# Designing a minibinder for a Methanoregula small heat shock protein

The target, a molecular chaperone: MRHERQERSSAFNPSVHRRDEGRTIHVTVPLDGIAEEQIRFDLEKTTLTLSVTRDSEVTKKTLRVPGGTRFFKKKIHDGILEIILEKPAP

The starting design, a 92-residue minibinder: SILRRMIRRDVRELIRALRQLARILRRDPEAVRIIREIRRLARGVRGFDRMYELLDELSKRFGNNREAVRISYRAFGLAVELHDALEALQAQ

This is the structural model for those sequences.
Amino acid sequence: MRHERQERSSAFNPSVHRRDEGRTIHVTVPLDGIAEEQIRFDLEKTTLTLSVTRDSEVTKKTLRVPGGTRFFKKKIHDGILEIILEKPAP
Amino acid sequence: SILRRMIRRDVRELIRALRQLARILRRDPEAVRIIREIRRLARGVRGFDRMYELLDELSKRFGNNREAVRISYRAFGLAVELHDALEALQAQ
């Protein structure tokens, strides 16, 4: 490795910002330099898992959501991922 | 501290939400049992993974009761806030 071995480089660890808006949950993730195909989502029970693949490494981030929560909107713009999730209707 | 005050507030608000749910679901013994367990975990500020599971189990018992659904979403959000506040406190 490398190099000279080495000072550790910073690990890829994007921040995840969650805002609960009643019926929706808004998630914002700065992902500069990440293409859409490098991003995977998984919703299972009360866990949303965001997986980002970079340089053959996978970084996972998890958030808790009510069961039955679904994706409503996804947008990537200017290196920022924005997700809106919708909780189940009664 | 600020974090300890947030935790106390979040516990009070979560207990209040759980009381409201218990009143709505009072004729469902299983729902009442689930609510009591969530309350116990909340008061101890522990067992968050179990709390999320129990809130999910409880949500399956609301039928079309919109008030129960709305209160349960508030309770879930409070559990998340409480969990985050505890983790922040433990990181100090």
């Amino acid at each position: 490795m490398r190099h000279e071995r080495q000072e550790r480089s910073s690990a890829f660890n994007p921040s995840v910002h969650r805002r609960d808006e009643g019926r929706t949950i808004h998630v914002t993730v700065p992902l500069d330099g990440i293409a859409e195909e490098q991003i995977r989502f998984d919703l299972e029970k009360t866990t949303l898992t965001l997986s980002v693949t970079r340089d053959s490494e996978v970084t996972k981030k998890t958030l808790r959501v009510p069961g039955g929560t679904r994706f409503f909107k996804k947008k990537i713009h200017d290196g920022i991922l924005e997700i809106i999730l919708e909780k189940p209707a009664p | 501290s600020i974090l300890r005050r947030m935790i106390r507030r979040d516990v009070r608000e979560l207990i209040r939400a759980l009381r409201q749910l218990a009143r709505i679901l009072r004729r469902d013994p299983e729902a009442v049992r689930i609510i009591r367990e969530i309350r116990r975990l909340a008061r101890g500020v522990r067992g968050f993974d179990r709390m999320y599971e129990l809130l999910d189990e409880l949500s399956k018992r609301f039928g079309n009761n919109r008030e129960a659904v709305r209160i349960s979403y508030r309770a879930f959000g409070l559990a998340v806030e409480l969990h985050d506040a505890l983790e922040a406190l433990q990181a100090q």

The site spans the target's strand residues Arg18, Asp20 and Arg64 and its loop residues Gly22, Arg23, Thr46, Val65 to Gly67 and Lys87 to Pro90. The binder meets it with helices 3 and 4. Every structure and outcome here is computed, and none has been measured.

Each variant makes one swap in the working design, the best one so far.

## 1. Is the Tyr73→Trp variant worse at binding the target than the starting design?

No, it is predicted to be better, and becomes the working design. On helix 4, tyrosine lies against the target's Pro66, Lys87 and Pro88, hydrogen-bonding to the Pro88 backbone. Tryptophan gives up that bond and rests on Gly22, Arg23 and Lys87. Its broader ring probably suits the long arginine and lysine stems.

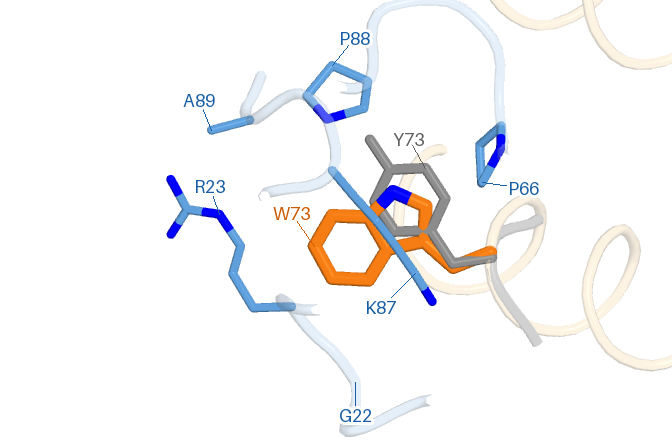
Tyr73→Trp, with the old side chain gray, the new one orange, and target residues including Gly22, Arg23, Lys87 and Pro88 blue. Only one of the repeated predictions is pictured each time, with dashes for its possible hydrogen bonds; the text follows the consensus of the predictions, so the two can differ.

## 2. Does Asp49→Tyr weaken the interaction between binder and target?

Yes, the predicted interaction weakens greatly. Asp49, on helix 3, forms a salt bridge with the target's Arg64. With tyrosine, no reliable pose emerges, plausibly because a bulky, neutral ring cannot replace that charge pairing.

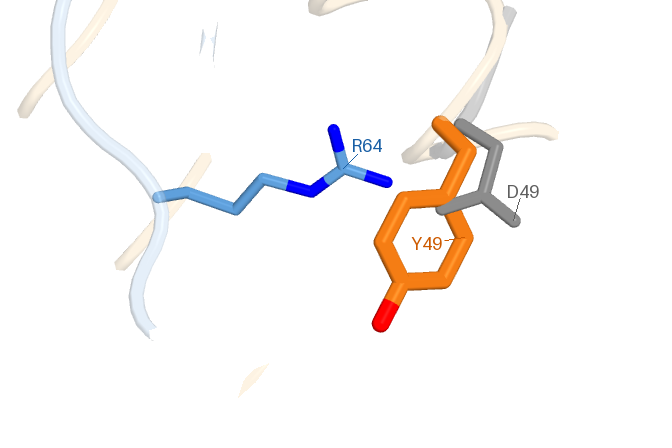
Asp49→Tyr near target Arg64, overlaid on the earlier pose.

## 3. Would the Tyr52→His variant outcompete the working design for the target?

No, it would be expected to lose heavily. Tyr52, on helix 3, leans against the target's Arg64, whereas histidine leaves the binder's placement uncertain. The smaller, more polar ring may cover the arginine too poorly.

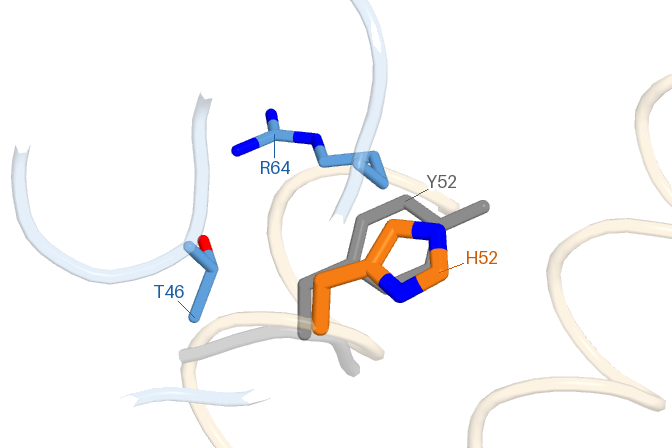
Tyr52→His near target Thr46 and Arg64.

## 4. Is the Trp73→Asp variant a poorer binder than the working design?

Yes, it is predicted to be far poorer. The ring against the target's Gly22, Arg23 and Lys87 is gone, and no dependable pose remains. Although aspartate complements the nearby positive charges, this spot seems to need a broad surface.

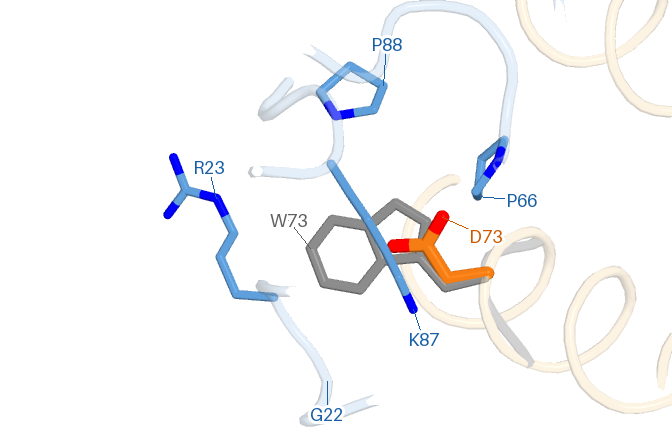
Trp73→Asp near target Gly22, Arg23 and Lys87, overlaid on the earlier pose.

## 5. Does Tyr52→Lys loosen the binder's hold on the target?

Yes, the modelled hold is much weaker, with no clear docking position. Lysine removes the ring that lies on the target's Arg64 and brings a positive charge likely to repel it.

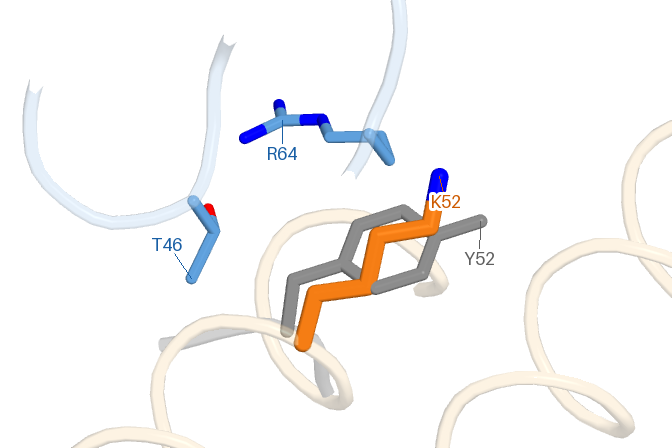
Tyr52→Lys near target Thr46 and Arg64, overlaid on the earlier pose.

## 6. Would the Asp56→Met variant beat the working design to the target?

No, it is predicted to lose by a wide margin. Asp56, on helix 3, sits against the target's Thr46, and with methionine the complex cannot be placed reliably. A short, polar side chain may fit this loop better than a long, greasy one.

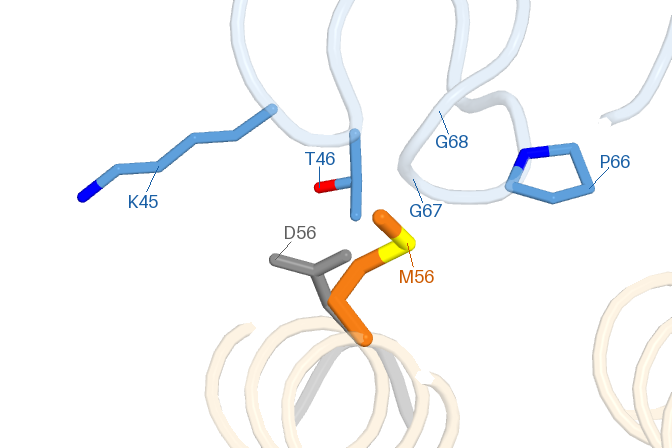
Asp56→Met near target Lys45, Thr46 and Pro66, overlaid on the earlier pose.

## 7. Is the Gly77→Arg variant worse at binding than the working design?

No, its computed binding is better, and the swap is kept. Gly77, on helix 4, has no lasting target contact. Arginine reaches the target's Asp20, and the binder's Val80 regains a contact with target Arg18 seen in the starting design. Opposite charges probably help, as may arginine's greater preference for helices.

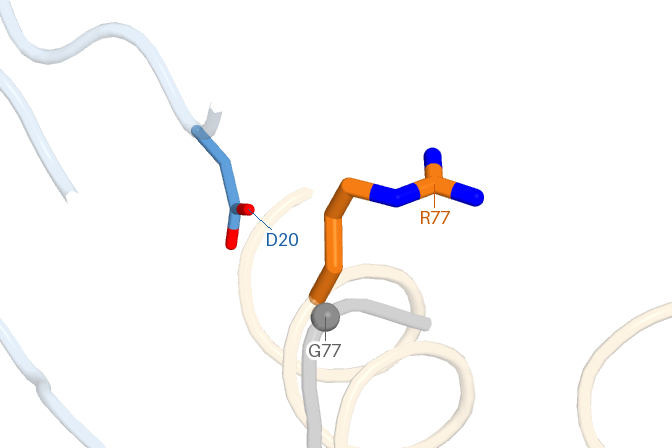
Gly77→Arg near target Asp20.

## 8. Does Phe62→Ala weaken the interaction?

Yes, the predicted interaction is far weaker. Neither side chain at this binder loop position keeps in touch with the target, but the binder's Val80 loses target Arg18. The contacts explain little; the phenylalanine may support the binder's own fold.

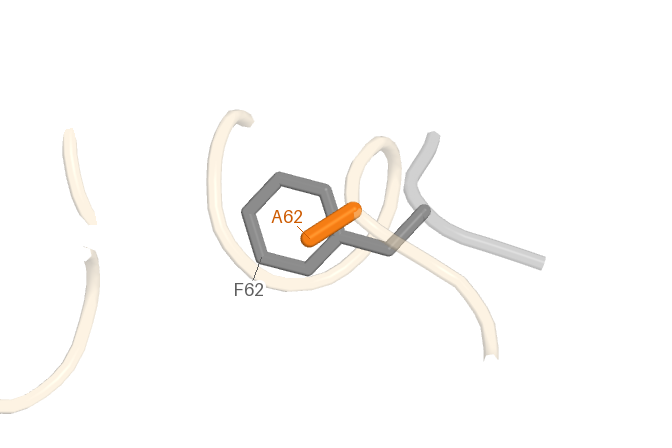
Phe62→Ala, with no target residue close enough to draw.

## 9. Would the Arg46→Glu variant outcompete the working design?

Plausibly not; they look evenly matched in the prediction, so Arg46 stays. This binder loop position makes no persistent target contact with either charge. The binder's Val80 again loses target Arg18, so that loss alone need not be costly.

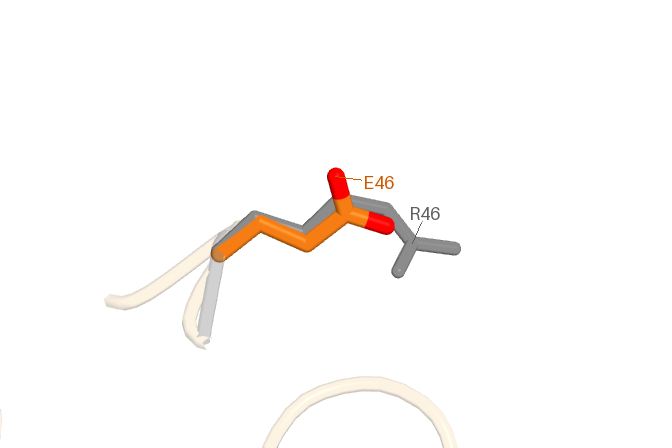
Arg46→Glu, with the earlier binder overlaid on the variant's pose and no target residue close enough to draw.

## 10. Does the Tyr52→Arg variant bind less well than the working design?

Yes, it is predicted to bind far less well. Tyrosine's contact with the target's Arg64 gives way to an uncertain pose. Arginine has a flat end, but it is flexible and shares its neighbor's charge, making it a doubtful substitute for the ring.

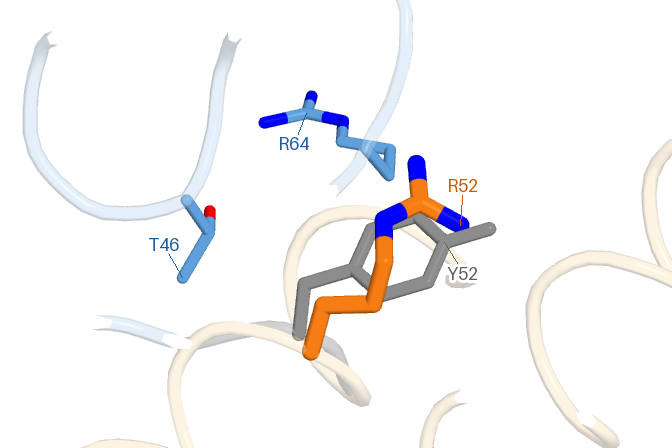
Tyr52→Arg near target Thr46 and Arg64, overlaid on the earlier pose.

## 11. Does Val80→Ile weaken the binder's grip?

Yes, the modelled grip weakens sharply. Val80, on helix 4, rests on the target's Arg18, while isoleucine yields no trustworthy pose. One extra carbon may crowd the interface, though the contacts do not explain so large an effect.

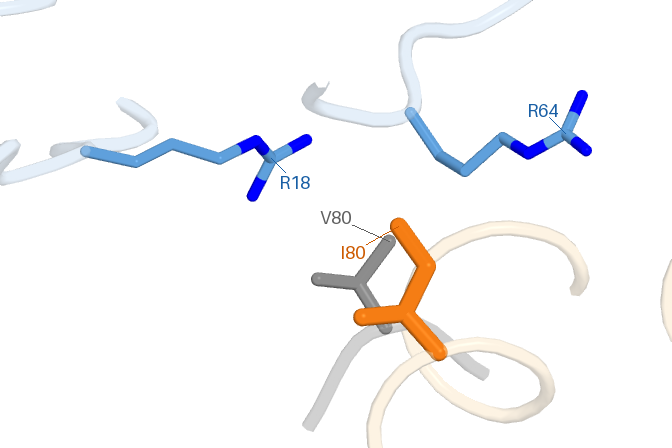
Val80→Ile near target Arg18 and Arg64.

## 12. Would the Asn64→Arg variant win the target from the working design?

Probably not; their predicted binding is about equal, and Asn64 stays. In this binder loop, asparagine has no regular target contact and arginine only grazes the target's Pro90, apparently too lightly to matter.

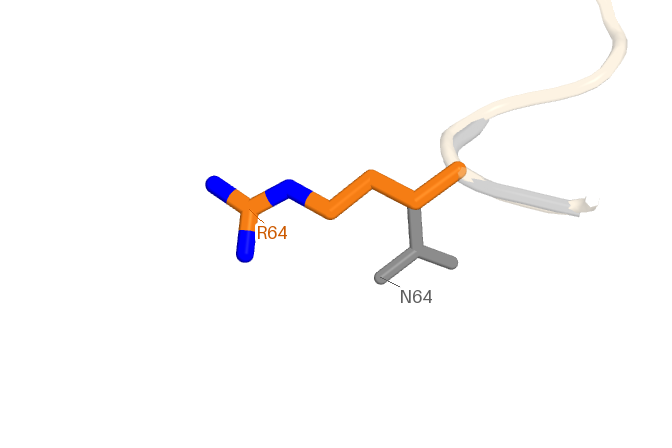
Asn64→Arg, with no target residue close enough to draw.

## 13. Is the Tyr52→Ser variant worse at binding than the working design?

Yes, it is predicted to be much worse, with no settled pose. Serine keeps a hydroxyl but lacks the ring that meets the target's Arg64. Together with histidine, lysine and arginine, it suggests that this position needs a large, neutral aromatic.

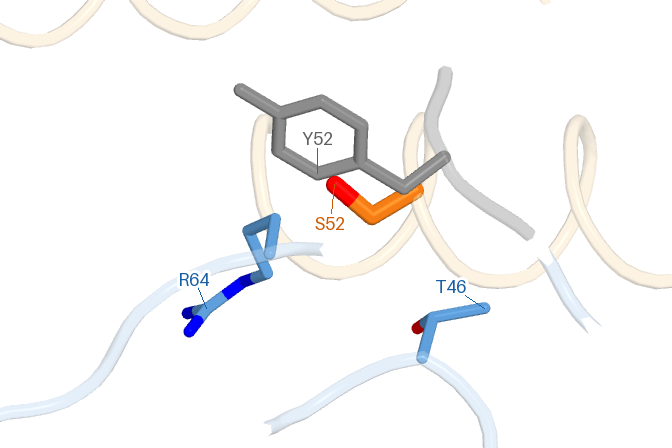
Tyr52→Ser near target Thr46 and Arg64.

## 14. Does Arg66→Val weaken the interaction?

Yes, it weakens the computed interaction. The binder's Arg66, on helix 4, lies along the target's Pro90, which valine only brushes. A short, branched side chain probably cannot follow the proline ring as arginine's flexible stem does.

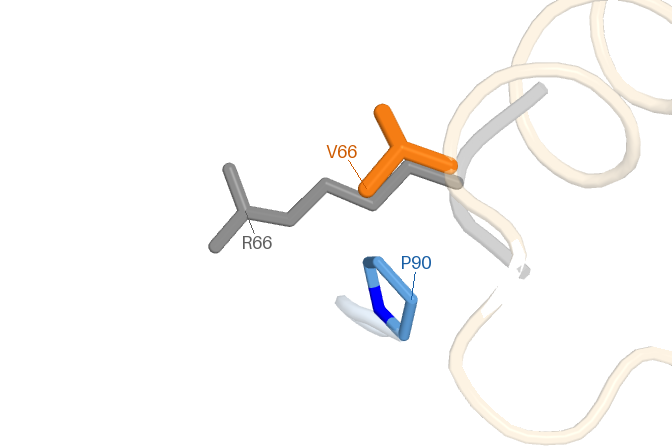
Arg66→Val near target Pro90.

## 15. Would the Arg66→Ile variant outcompete the working design?

No, it would be expected to lose badly. Isoleucine keeps the contact with the target's Pro90, while the binder's Val80 loses target Arg18. Touching Pro90 is evidently not enough. Like valine, isoleucine lacks arginine's charge and branches near the backbone, and either difference might matter.

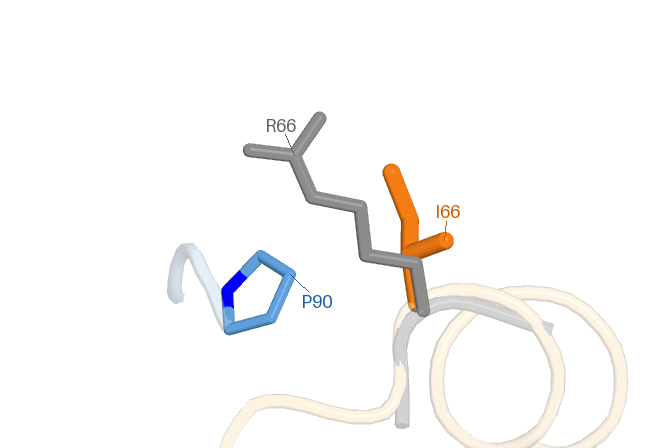
Arg66→Ile near target Pro90.

## 16. Is the Phe76→Met variant a weaker binder than the working design?

Yes, it is predicted to be far weaker. Phe76, on helix 4, nestles among the target's Thr46, Arg64, Val65 and Pro66. Methionine is also hydrophobic but gives no convincing pose, suggesting that the rigid, flat ring is what fits here.

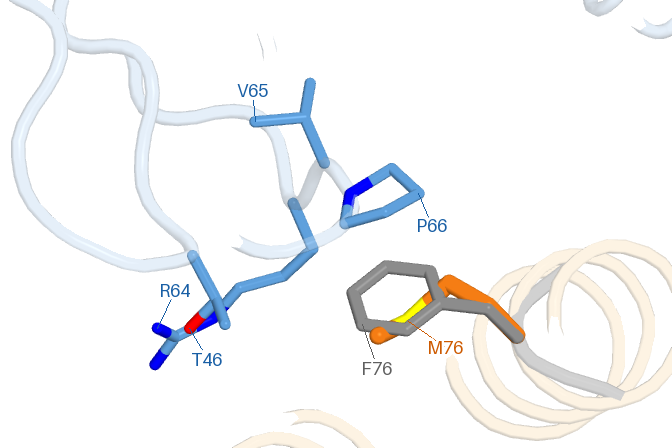
Phe76→Met near target Thr46, Arg64, Val65 and Pro66, overlaid on the earlier pose.

## 17. Does Trp73→Val loosen the interaction?

Yes, the predicted interaction loosens greatly, and the binder's position becomes uncertain. Valine is probably too small to span the target's Gly22, Arg23 and Lys87 as tryptophan does.

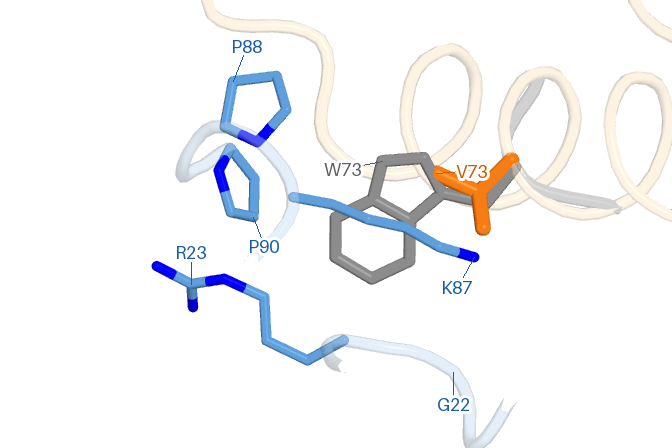
Trp73→Val near target Gly22, Arg23 and Lys87, overlaid on the earlier pose.

## 18. Would the Trp73→Leu variant outcompete the working design?

No, it is expected to fall far behind. Leucine is larger than valine, yet no reliable pose replaces tryptophan's fit against the target's Gly22, Arg23 and Lys87. Only tyrosine and tryptophan give a clear pose here, which points to aromatic shape over greasiness alone.

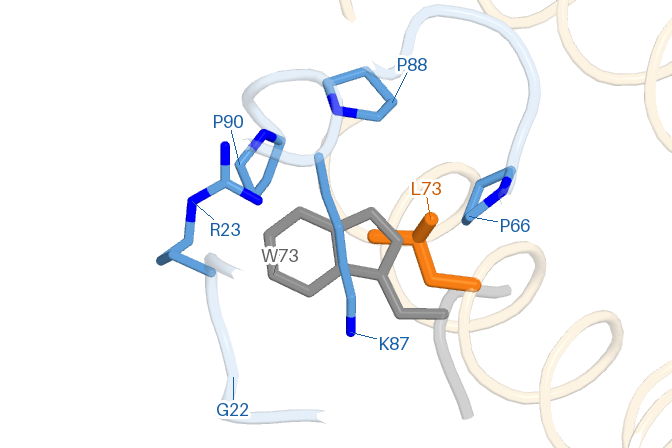
Trp73→Leu near target Gly22, Arg23 and Lys87.

## 19. Is the Arg70→Glu variant worse at binding than the working design?

No, it is predicted to be better, and the swap is carried forward. Neither residue at this helix 4 position holds a target contact, but the binder's Trp73 gains a hydrogen bond to the backbone of target Pro88. The effect looks indirect: reversing the charge may ease the approach to a positively charged site.

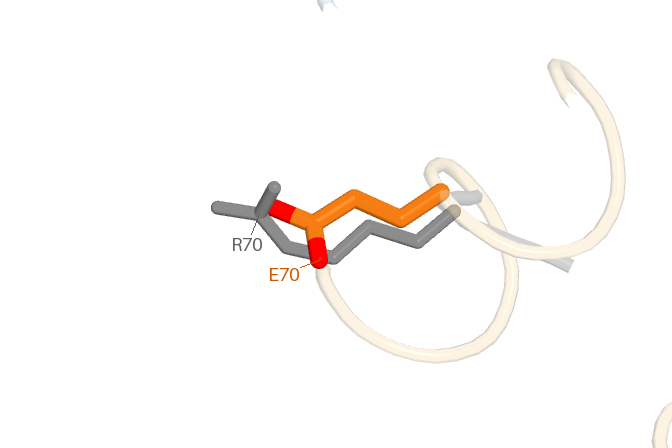
Arg70→Glu, with no target residue close enough to draw.

## What does this target want from a binder?

The best design overall combines Tyr73→Trp, Gly77→Arg and Arg70→Glu. It has a confidently modelled interface and is predicted to bind far better than the starting design.

Its sequence: SILRRMIRRDVRELIRALRQLARILRRDPEAVRIIREIRRLARGVRGFDRMYELLDELSKRFGNNREAVEISWRAFRLAVELHDALEALQAQ

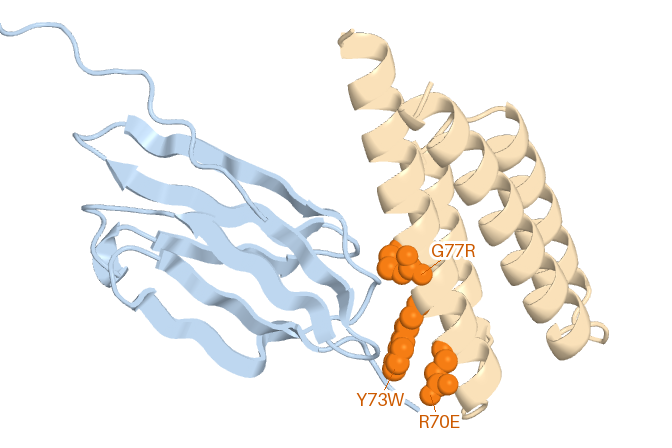
The final complex, with the target pale blue, the binder pale orange and the side chains that differ from the start as orange spheres.

The predictions favor three aromatic residues on the binder: Tyr52 against the target's Arg64, Phe76 among its Thr46 and Arg64 to Pro66, and Trp73 across its Gly22, Arg23 and Lys87. They also favor opposite charges, with binder Asp49 facing target Arg64 and binder Arg77 facing target Asp20.

At the edges, they prefer a short, polar Asp56 by target Thr46, a compact Val80 by target Arg18 and a long Arg66 along target Pro90, which the binder's untested Val69 also touches. Away from direct contact, the binder's Glu70 and Phe62 are favored, while its loop positions 46 and 64 tolerate the swaps tried.

On the binder, the predictions argue against shrinking or removing the rings, putting positive charge at 52, adding bulk at 49, 56 or 80, and using valine or isoleucine at 66.